# Fitting a minibinder to a DUF2384 domain-containing protein

The starting design is a 70-residue minibinder that lays its third helix against a DUF2384 domain-containing protein from the Terrabacteria group. Every structure and binding outcome here is computed, and none comes from an experiment.

Target sequence: MEARSGLRSGLRSGLEMTPRRAIETLEGGLGLGGAELAGALGASVRTVERWRTGQTYPQHESRERLADLVAVEHRLGETFANSEAGRAWLRSGNPYLGGLTPVEVLRAGRPDRVETALEAIDSGVFV

Starting binder: SPFSPVDDPEFRELMRKLFKSAKDPDPESFIKLKEEILEKFGSKMSDDELKQLIFHFSALGNKMKKRLAQ

Modelled complex:
């Protein structure tokens, strides 16, 4: 059940994930539209579609960004009881993030900040 | 500003107790602590801070539910 994409695997079930599967996971789990996801990946909408269909394969940097976002999706699912709650949190202004929503922070290329915010919630730290 | 709940030592201590009541699960304490936090600090919070507090309550409740199932 390993993804064969060469995506950087954390310790995701199945260990590795294809670009198509990663993209679908992010769309469903984070509730991102095409432009939002492309922005978070630092790519155009067309480039992301080429990865999804297998017309091209993401370079190392793009695979790292995919893996980082997949880790955020996984952490979101661990933190909240259901995907609806997690997606609502992703779109709510957050004082810890300077008033930005987590989606805005993802689009700015800072999934590390979003993951830290989730870790704080899970540890009972209100920052 | 006159108040920030993030900086209040009493708020931080109540949140710490709330986390403990979720982790070493004690549902009665968990409910009482949520009520106390809202009573003491809820009206002093901005809308964004209150939303985040509710997300924290929900996430910690989820943690407690998982612990009770173990």
């Amino acid at each position: 059940m390993e993804a064969r994409s060469g995506l950087r695997s954390g310790l995701r079930s199945g260990l590795e994930m294809t670009p198509r599967r990663a993209i679908e996971t992010l769309e469903g789990g984070l509730g991102l539209g095409g432009a939002e996801l492309a922005g978070a990946l630092g790519a155009s909408v067309r480039t992301v579609e080429r990865w999804r269909t297998g017309q091209t394969y993401p370079q190392h940097e793009s695979r790292e960004r995919l893996a980082d976002l997949v880790a955020v999706e996984h952490r979101l699912g661990e933190t909240f009881a259901n995907s609806e709650a997690g997606r609502a949190w992703l779109r709510s202004g957050n004082p810890y993030l300077g008033g930005l929503t987590p989606v805005e922070v993802l689009r700015a290329g800072r999934p590390d900040r979003v993951e830290t915010a989730l870790e704080a919630i899970d540890s009972g730290v209100f920052v | 500003s006159p108040f920030s709940p993030v900086d209040d030592p009493e708020f931080r201590e109540l949140m710490r107790k709330l986390f403990k009541s979720a982790k070493d699960p004690d549902p009665e304490s968990f409910i009482k602590l949520k009520e106390e936090i809202l009573e003491k600090f809820g009206s002093k919070m901005s809308d964004d801070e209150l939303k985040q507090l509710i997300f924290h309550f929900s996430a910690l409740g989820n943690k407690m539910k998982k612990r009770l199932a173990q």

Along binder helix 3, Q52 hydrogen-bonds to target W89 and N94, F55 rests against target F80 and W89, and K63 forms a salt bridge with target D122. Binder V6, F11, M15, L53 and H56 gather around target F126, in the target's C-terminal loop.

All substitutions are in the binder. Each candidate is made from and compared with the reference, the best design so far, which is initially the starting design.

## Helix 3 and the target surface from E78 to S92

Does predicted binding survive K66E intact?

Result: No, it weakens. Binder K66, near the end of helix 3, hydrogen-bonds to the backbone of target E78, whereas the candidate cannot be placed reliably on the target. Glutamate cannot donate that bond, and its negative charge may also be repelled by target E78.

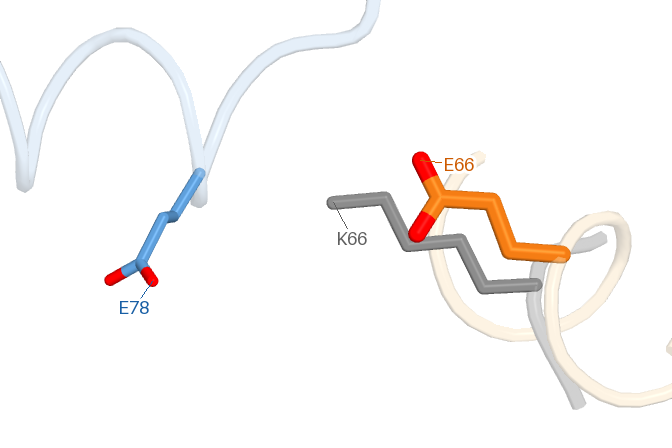
K66E beside target E78, overlaid on the reference pose, with the old side chain gray, the new one orange and the target residue blue. Only one of the repeated predictions is pictured each time, with dashes for its possible hydrogen bonds; the text goes by what most predictions agree on, which may be fewer bonds.

If I introduce F55I, does predicted binding go down?

Result: Yes, it drops. The ring of binder F55 lies against target F80, A88, W89 and S92, and with isoleucine no dependable binding mode emerges. Isoleucine is hydrophobic too, but its smaller, branched shape probably cannot cover this partly aromatic patch.

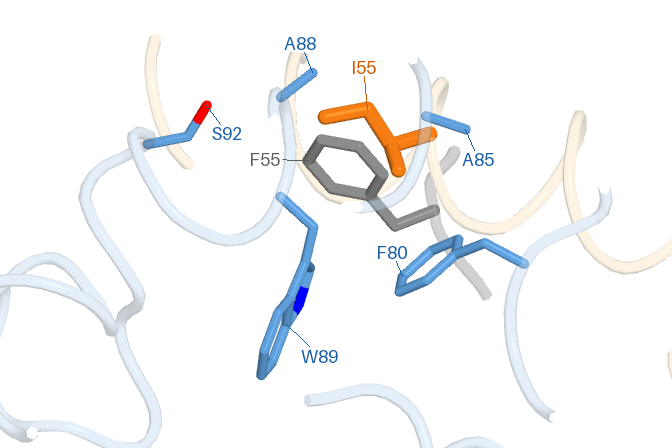
F55I with target F80, A85, A88, W89 and S92.

Claim: F55K is predicted to bind better than the reference. Agree or disagree?

Result: Disagree; it is predicted to bind worse. The same ring is removed, this time for a flexible, charged chain, and the modelled complex becomes uncertain. Both substitutions at this position suggest that the patch prefers a broad, nonpolar ring.

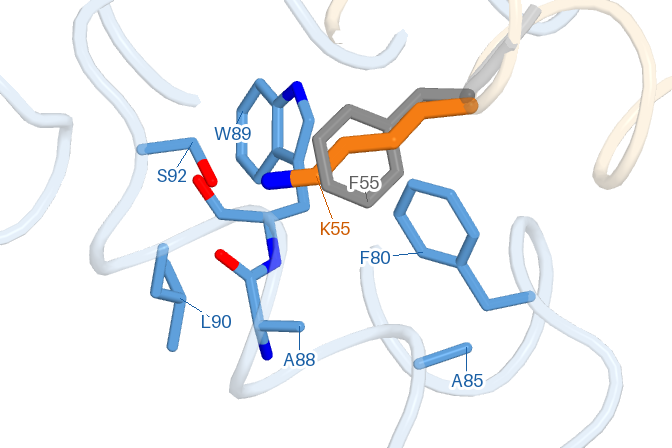
F55K overlaid on the reference pose, near target F80, A88, W89 and S92.

## The binder's N-terminal region and the target's tail

Does modelled binding withstand V6Y?

Result: No, it weakens. Binder V6, in the opening loop, touches target F126 and V127, while the tyrosine candidate finds no convincing placement. A compact side chain may fit this nonpolar tail better than a large ring with a polar tip.

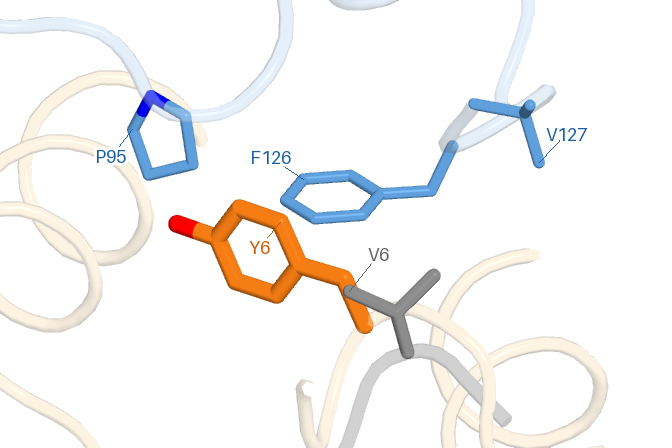
V6Y with target P95, F126 and V127.

If I introduce F11Q, is binding expected to fall?

Result: Yes, the prediction is poorer. Binder F11 reaches from helix 1 to target F126, and with glutamine the binder's position is unresolved. A polar amide is probably a poor replacement in a contact between two aromatic rings.

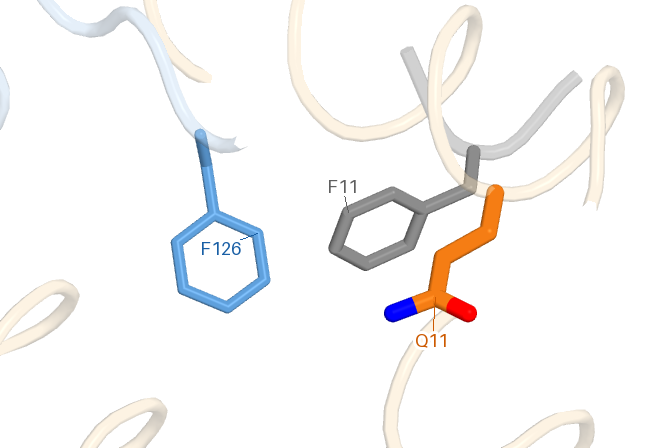
F11Q beside target F126.

## Along helix 3

Claim: A59T improves on the reference's predicted binding. Agree or disagree?

Result: Disagree; predicted binding is worse. Binder A59 sits against target T79, but the threonine candidate has no trustworthy pose. There may be little room for a branched side chain here, and threonine also favors helices less than alanine does.

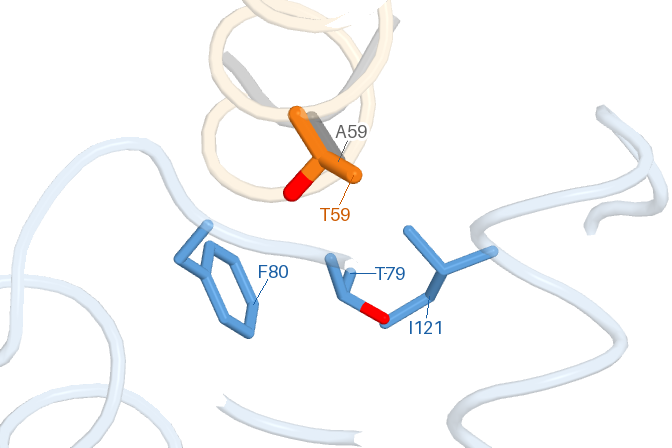
A59T overlaid on the reference pose, near target T79, F80 and I121.

Does predicted binding survive D48P intact?

Result: Yes, and it improves greatly. Binder D48, at the start of helix 3, touches target G93 and P95, and proline keeps only the P95 contact. The gains appear elsewhere: binder V6 meets target Y96, binder E49 hydrogen-bonds to that same tyrosine, and binder M45 reaches target F126.

Proline is often tolerated in a helix's first turn. It may steady the backbone here while removing a charge from beside nonpolar target P95. This candidate becomes the reference.

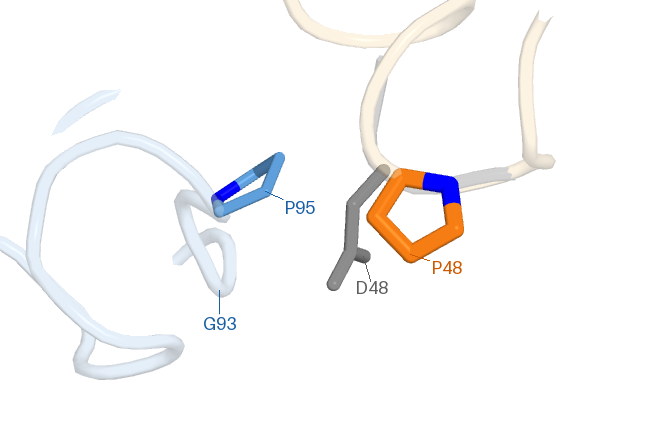
D48P with target G93 and P95.

So if I introduce S58L, does predicted binding go down?

Result: No, it goes up. Neither serine nor leucine at this helix 3 position keeps a steady contact with the target, so direct contacts do not explain the gain. Elsewhere, binder Q52 meets target Y96, and binder N62 and K63 gain hydrogen bonds to the backbones of target E78 and D122, respectively. Binder E49 loses its contact with target P95.

Leucine's stronger preference for helices may help organize these neighbors. The reference now carries D48P and S58L.

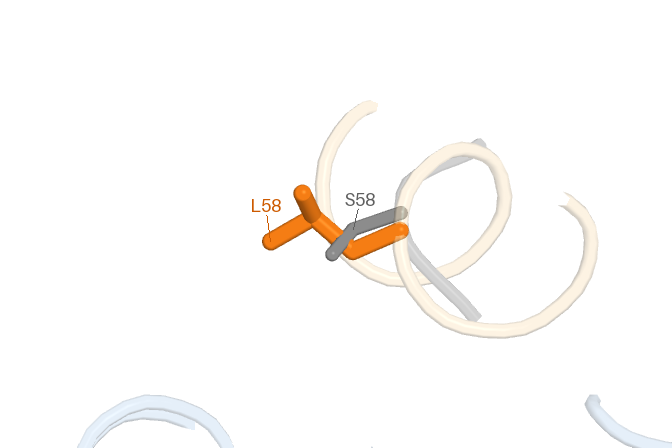
S58L, with no target residue close enough to be drawn.

Claim: H56N is a better binder than the reference in the prediction. Agree or disagree?

Result: Disagree; it is predicted to bind far worse. Binder H56 lies against both target I121 and F126, and asparagine leaves no reliable complex. The smaller amide probably cannot span these two hydrophobic residues as the histidine ring does.

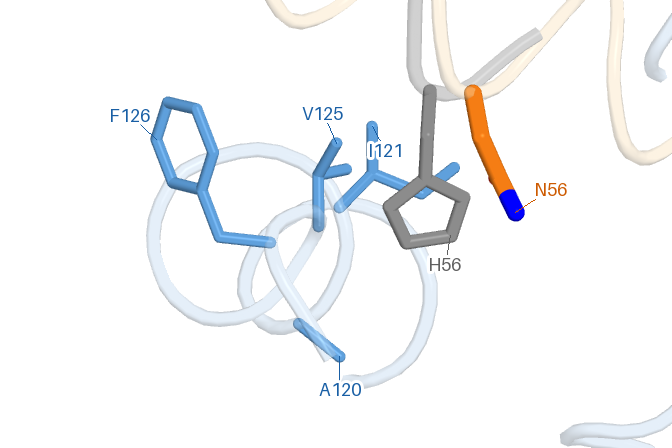
H56N with target A120, I121, V125 and F126.

## Around target F126 and T79

Does computed binding come through F11Y intact?

Result: No, it weakens sharply. Binder F11 rests on target F126, whereas tyrosine only grazes target V127. Binder V6 and L53 also lose target F126, and binder Q52 loses target Y96. The added hydroxyl seems to unsettle the whole nonpolar cluster.

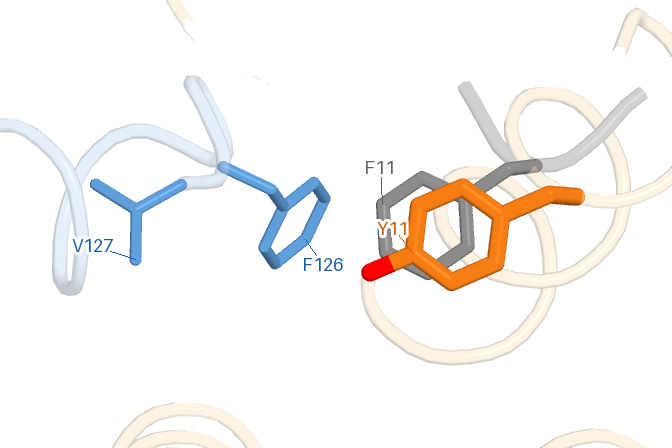
F11Y with target F126 and V127.

If I introduce N62S, does predicted binding decline?

Result: Yes, it drops steeply. Binder N62, on helix 3, hydrogen-bonds to the backbone of target E78 and T79 and touches target A81. With serine, the binder's placement is uncertain. Serine is polar too, but is probably too short to make both bonds.

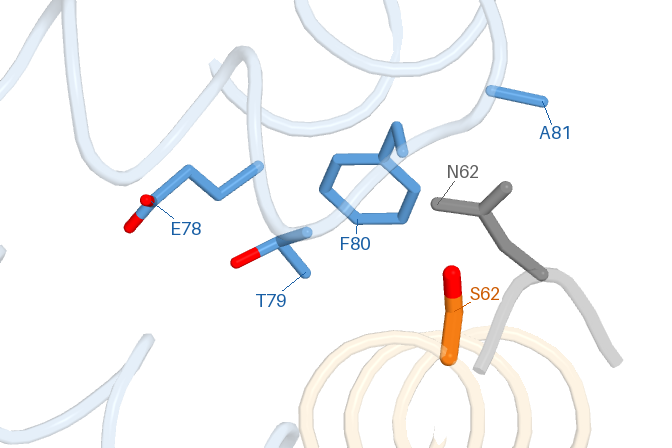
N62S overlaid on the reference pose, near target E78, T79, F80 and A81.

Claim: F11L is expected to bind better than the reference. Agree or disagree?

Result: Disagree; it is expected to bind worse. Leucine preserves the contact with target F126, and binder V6 and F19 gain contacts with target V127 and D122, respectively. However, binder Q52 loses target Y96, and binder K63 loses its bond to the backbone of target D122.

Taken with glutamine and tyrosine, leucine suggests that nonpolar character holds the local contact, while phenylalanine's shape best supports the wider interface.

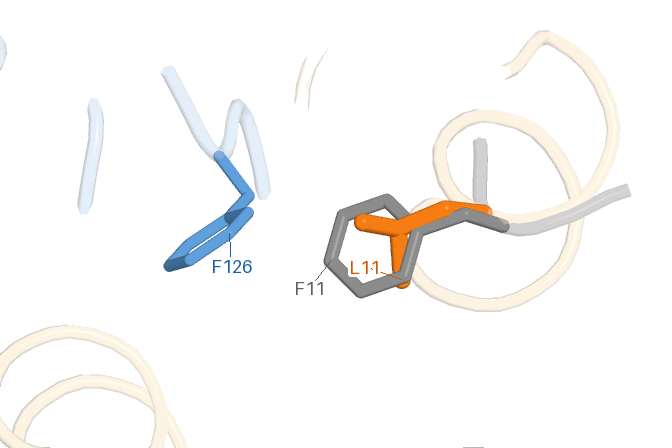
F11L beside target F126.

## The start and middle of helix 3

Does predicted binding survive P48D intact?

Result: No, it weakens greatly. Binder P48 leans on target P95, and restoring aspartate leaves no well-defined pose, even with S58L present. This reversal supports the value of proline at the start of the helix.

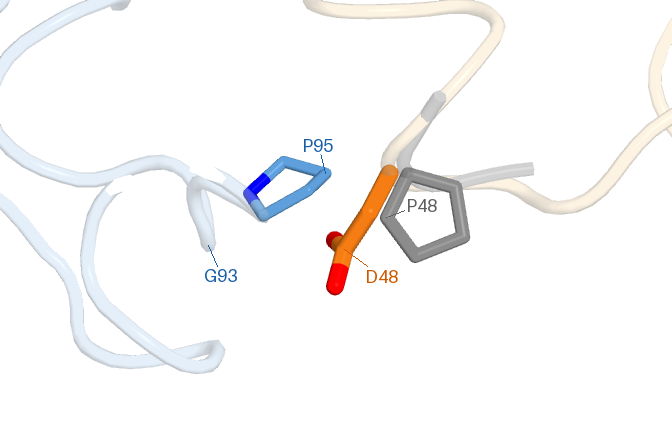
P48D with target G93 and P95.

If I introduce A59H, does modelled binding go down?

Result: Yes, by a large margin. In this reference, binder A59 fits against target T79 and F80, while the histidine candidate cannot be positioned with confidence. As with threonine, the likely problem is too much bulk where the helix runs close to the target.

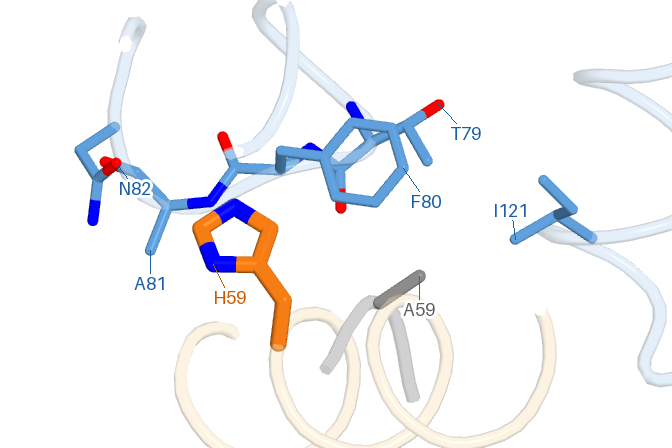
A59H overlaid on the reference pose, near target T79, F80, A81, N82 and I121.

Claim: L60R has better predicted binding than the reference. Agree or disagree?

Result: Disagree; its predicted binding is far worse. Binder L60 only brushes target I121, yet arginine leaves no credible binding mode. So slight a contact hardly explains the loss; the long, charged chain may disturb the binder's own packing or crowd the interface.

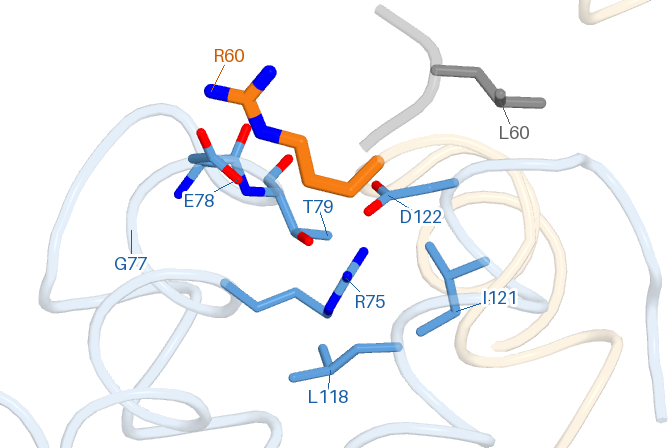
L60R overlaid on the reference pose, near target R75, E78, T79, I121 and D122.

## The binder residues surrounding target F126

Does modelled binding withstand M45D?

Result: No, it weakens severely. Binder M45, in the loop before helix 3, touches target F126, and with aspartate the complex is no longer reliably predicted. A short, charged side chain probably cannot replace methionine's nonpolar reach toward the ring.

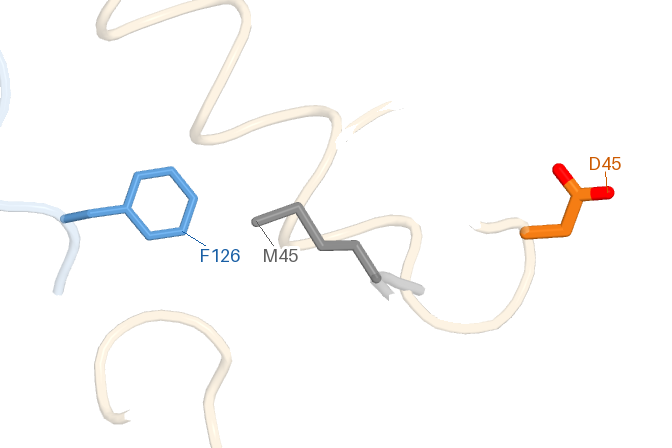
M45D overlaid on the reference pose, beside target F126.

If I introduce M15Y, does predicted binding go down?

Result: No, it goes up. Binder M15, on helix 1, touches only target F126, whereas tyrosine covers target G124, V125 and F126. Binder P5 also reaches target F126, although binder Q52 loses target Y96. The broad ring plausibly offers more surface for the target's tail to lie along. This candidate becomes the reference.

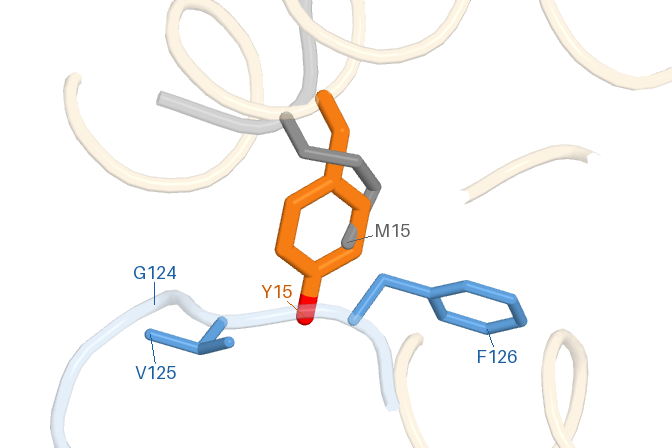
M15Y with target G124, V125 and F126.

## The whole interface

The best design carries M15Y, D48P and S58L. It is predicted to bind far better than the starting design, with a confidently modelled interface.

Final binder: SPFSPVDDPEFRELYRKLFKSAKDPDPESFIKLKEEILEKFGSKMSDPELKQLIFHFLALGNKMKKRLAQ

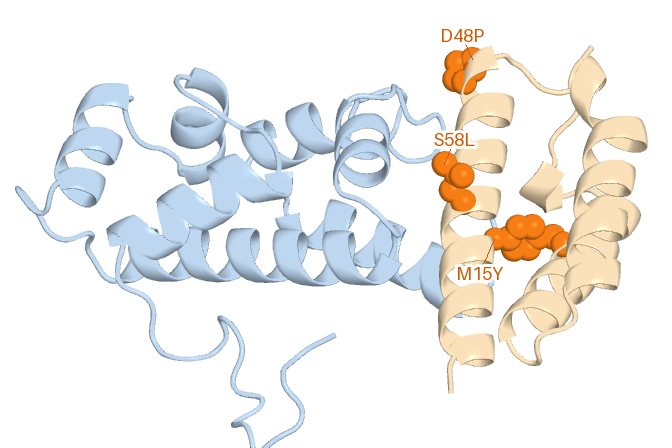
The final complex, with the target pale blue, the binder pale orange and the side chains changed by M15Y, D48P and S58L as orange spheres.

The predictions favor a largely nonpolar cradle for target F126, built from binder P5, V6, F11, Y15, M45, L53 and H56. Within it, they prefer compact valine at 6, phenylalanine at 11, a broad ring at 15, a long nonpolar chain at 45 and histidine over asparagine at 56. Location matters: tyrosine helps at 15 but hurts at 6 and 11.

Along binder helix 3, they favor proline at 48, an aromatic ring at 55, leucine over serine at 58 and small alanine at 59. Binder N62 and K66 supply hydrogen bonds to the target backbone around E78. Binder Q52 and K63 also form hydrogen bonds, though no candidate tests them.

The predictions argue against adding bulk at binder position 59, shortening the side chains at 55, 56 or 62, and placing negative charge at 45, 48 or 66 or positive charge at 55 or 60.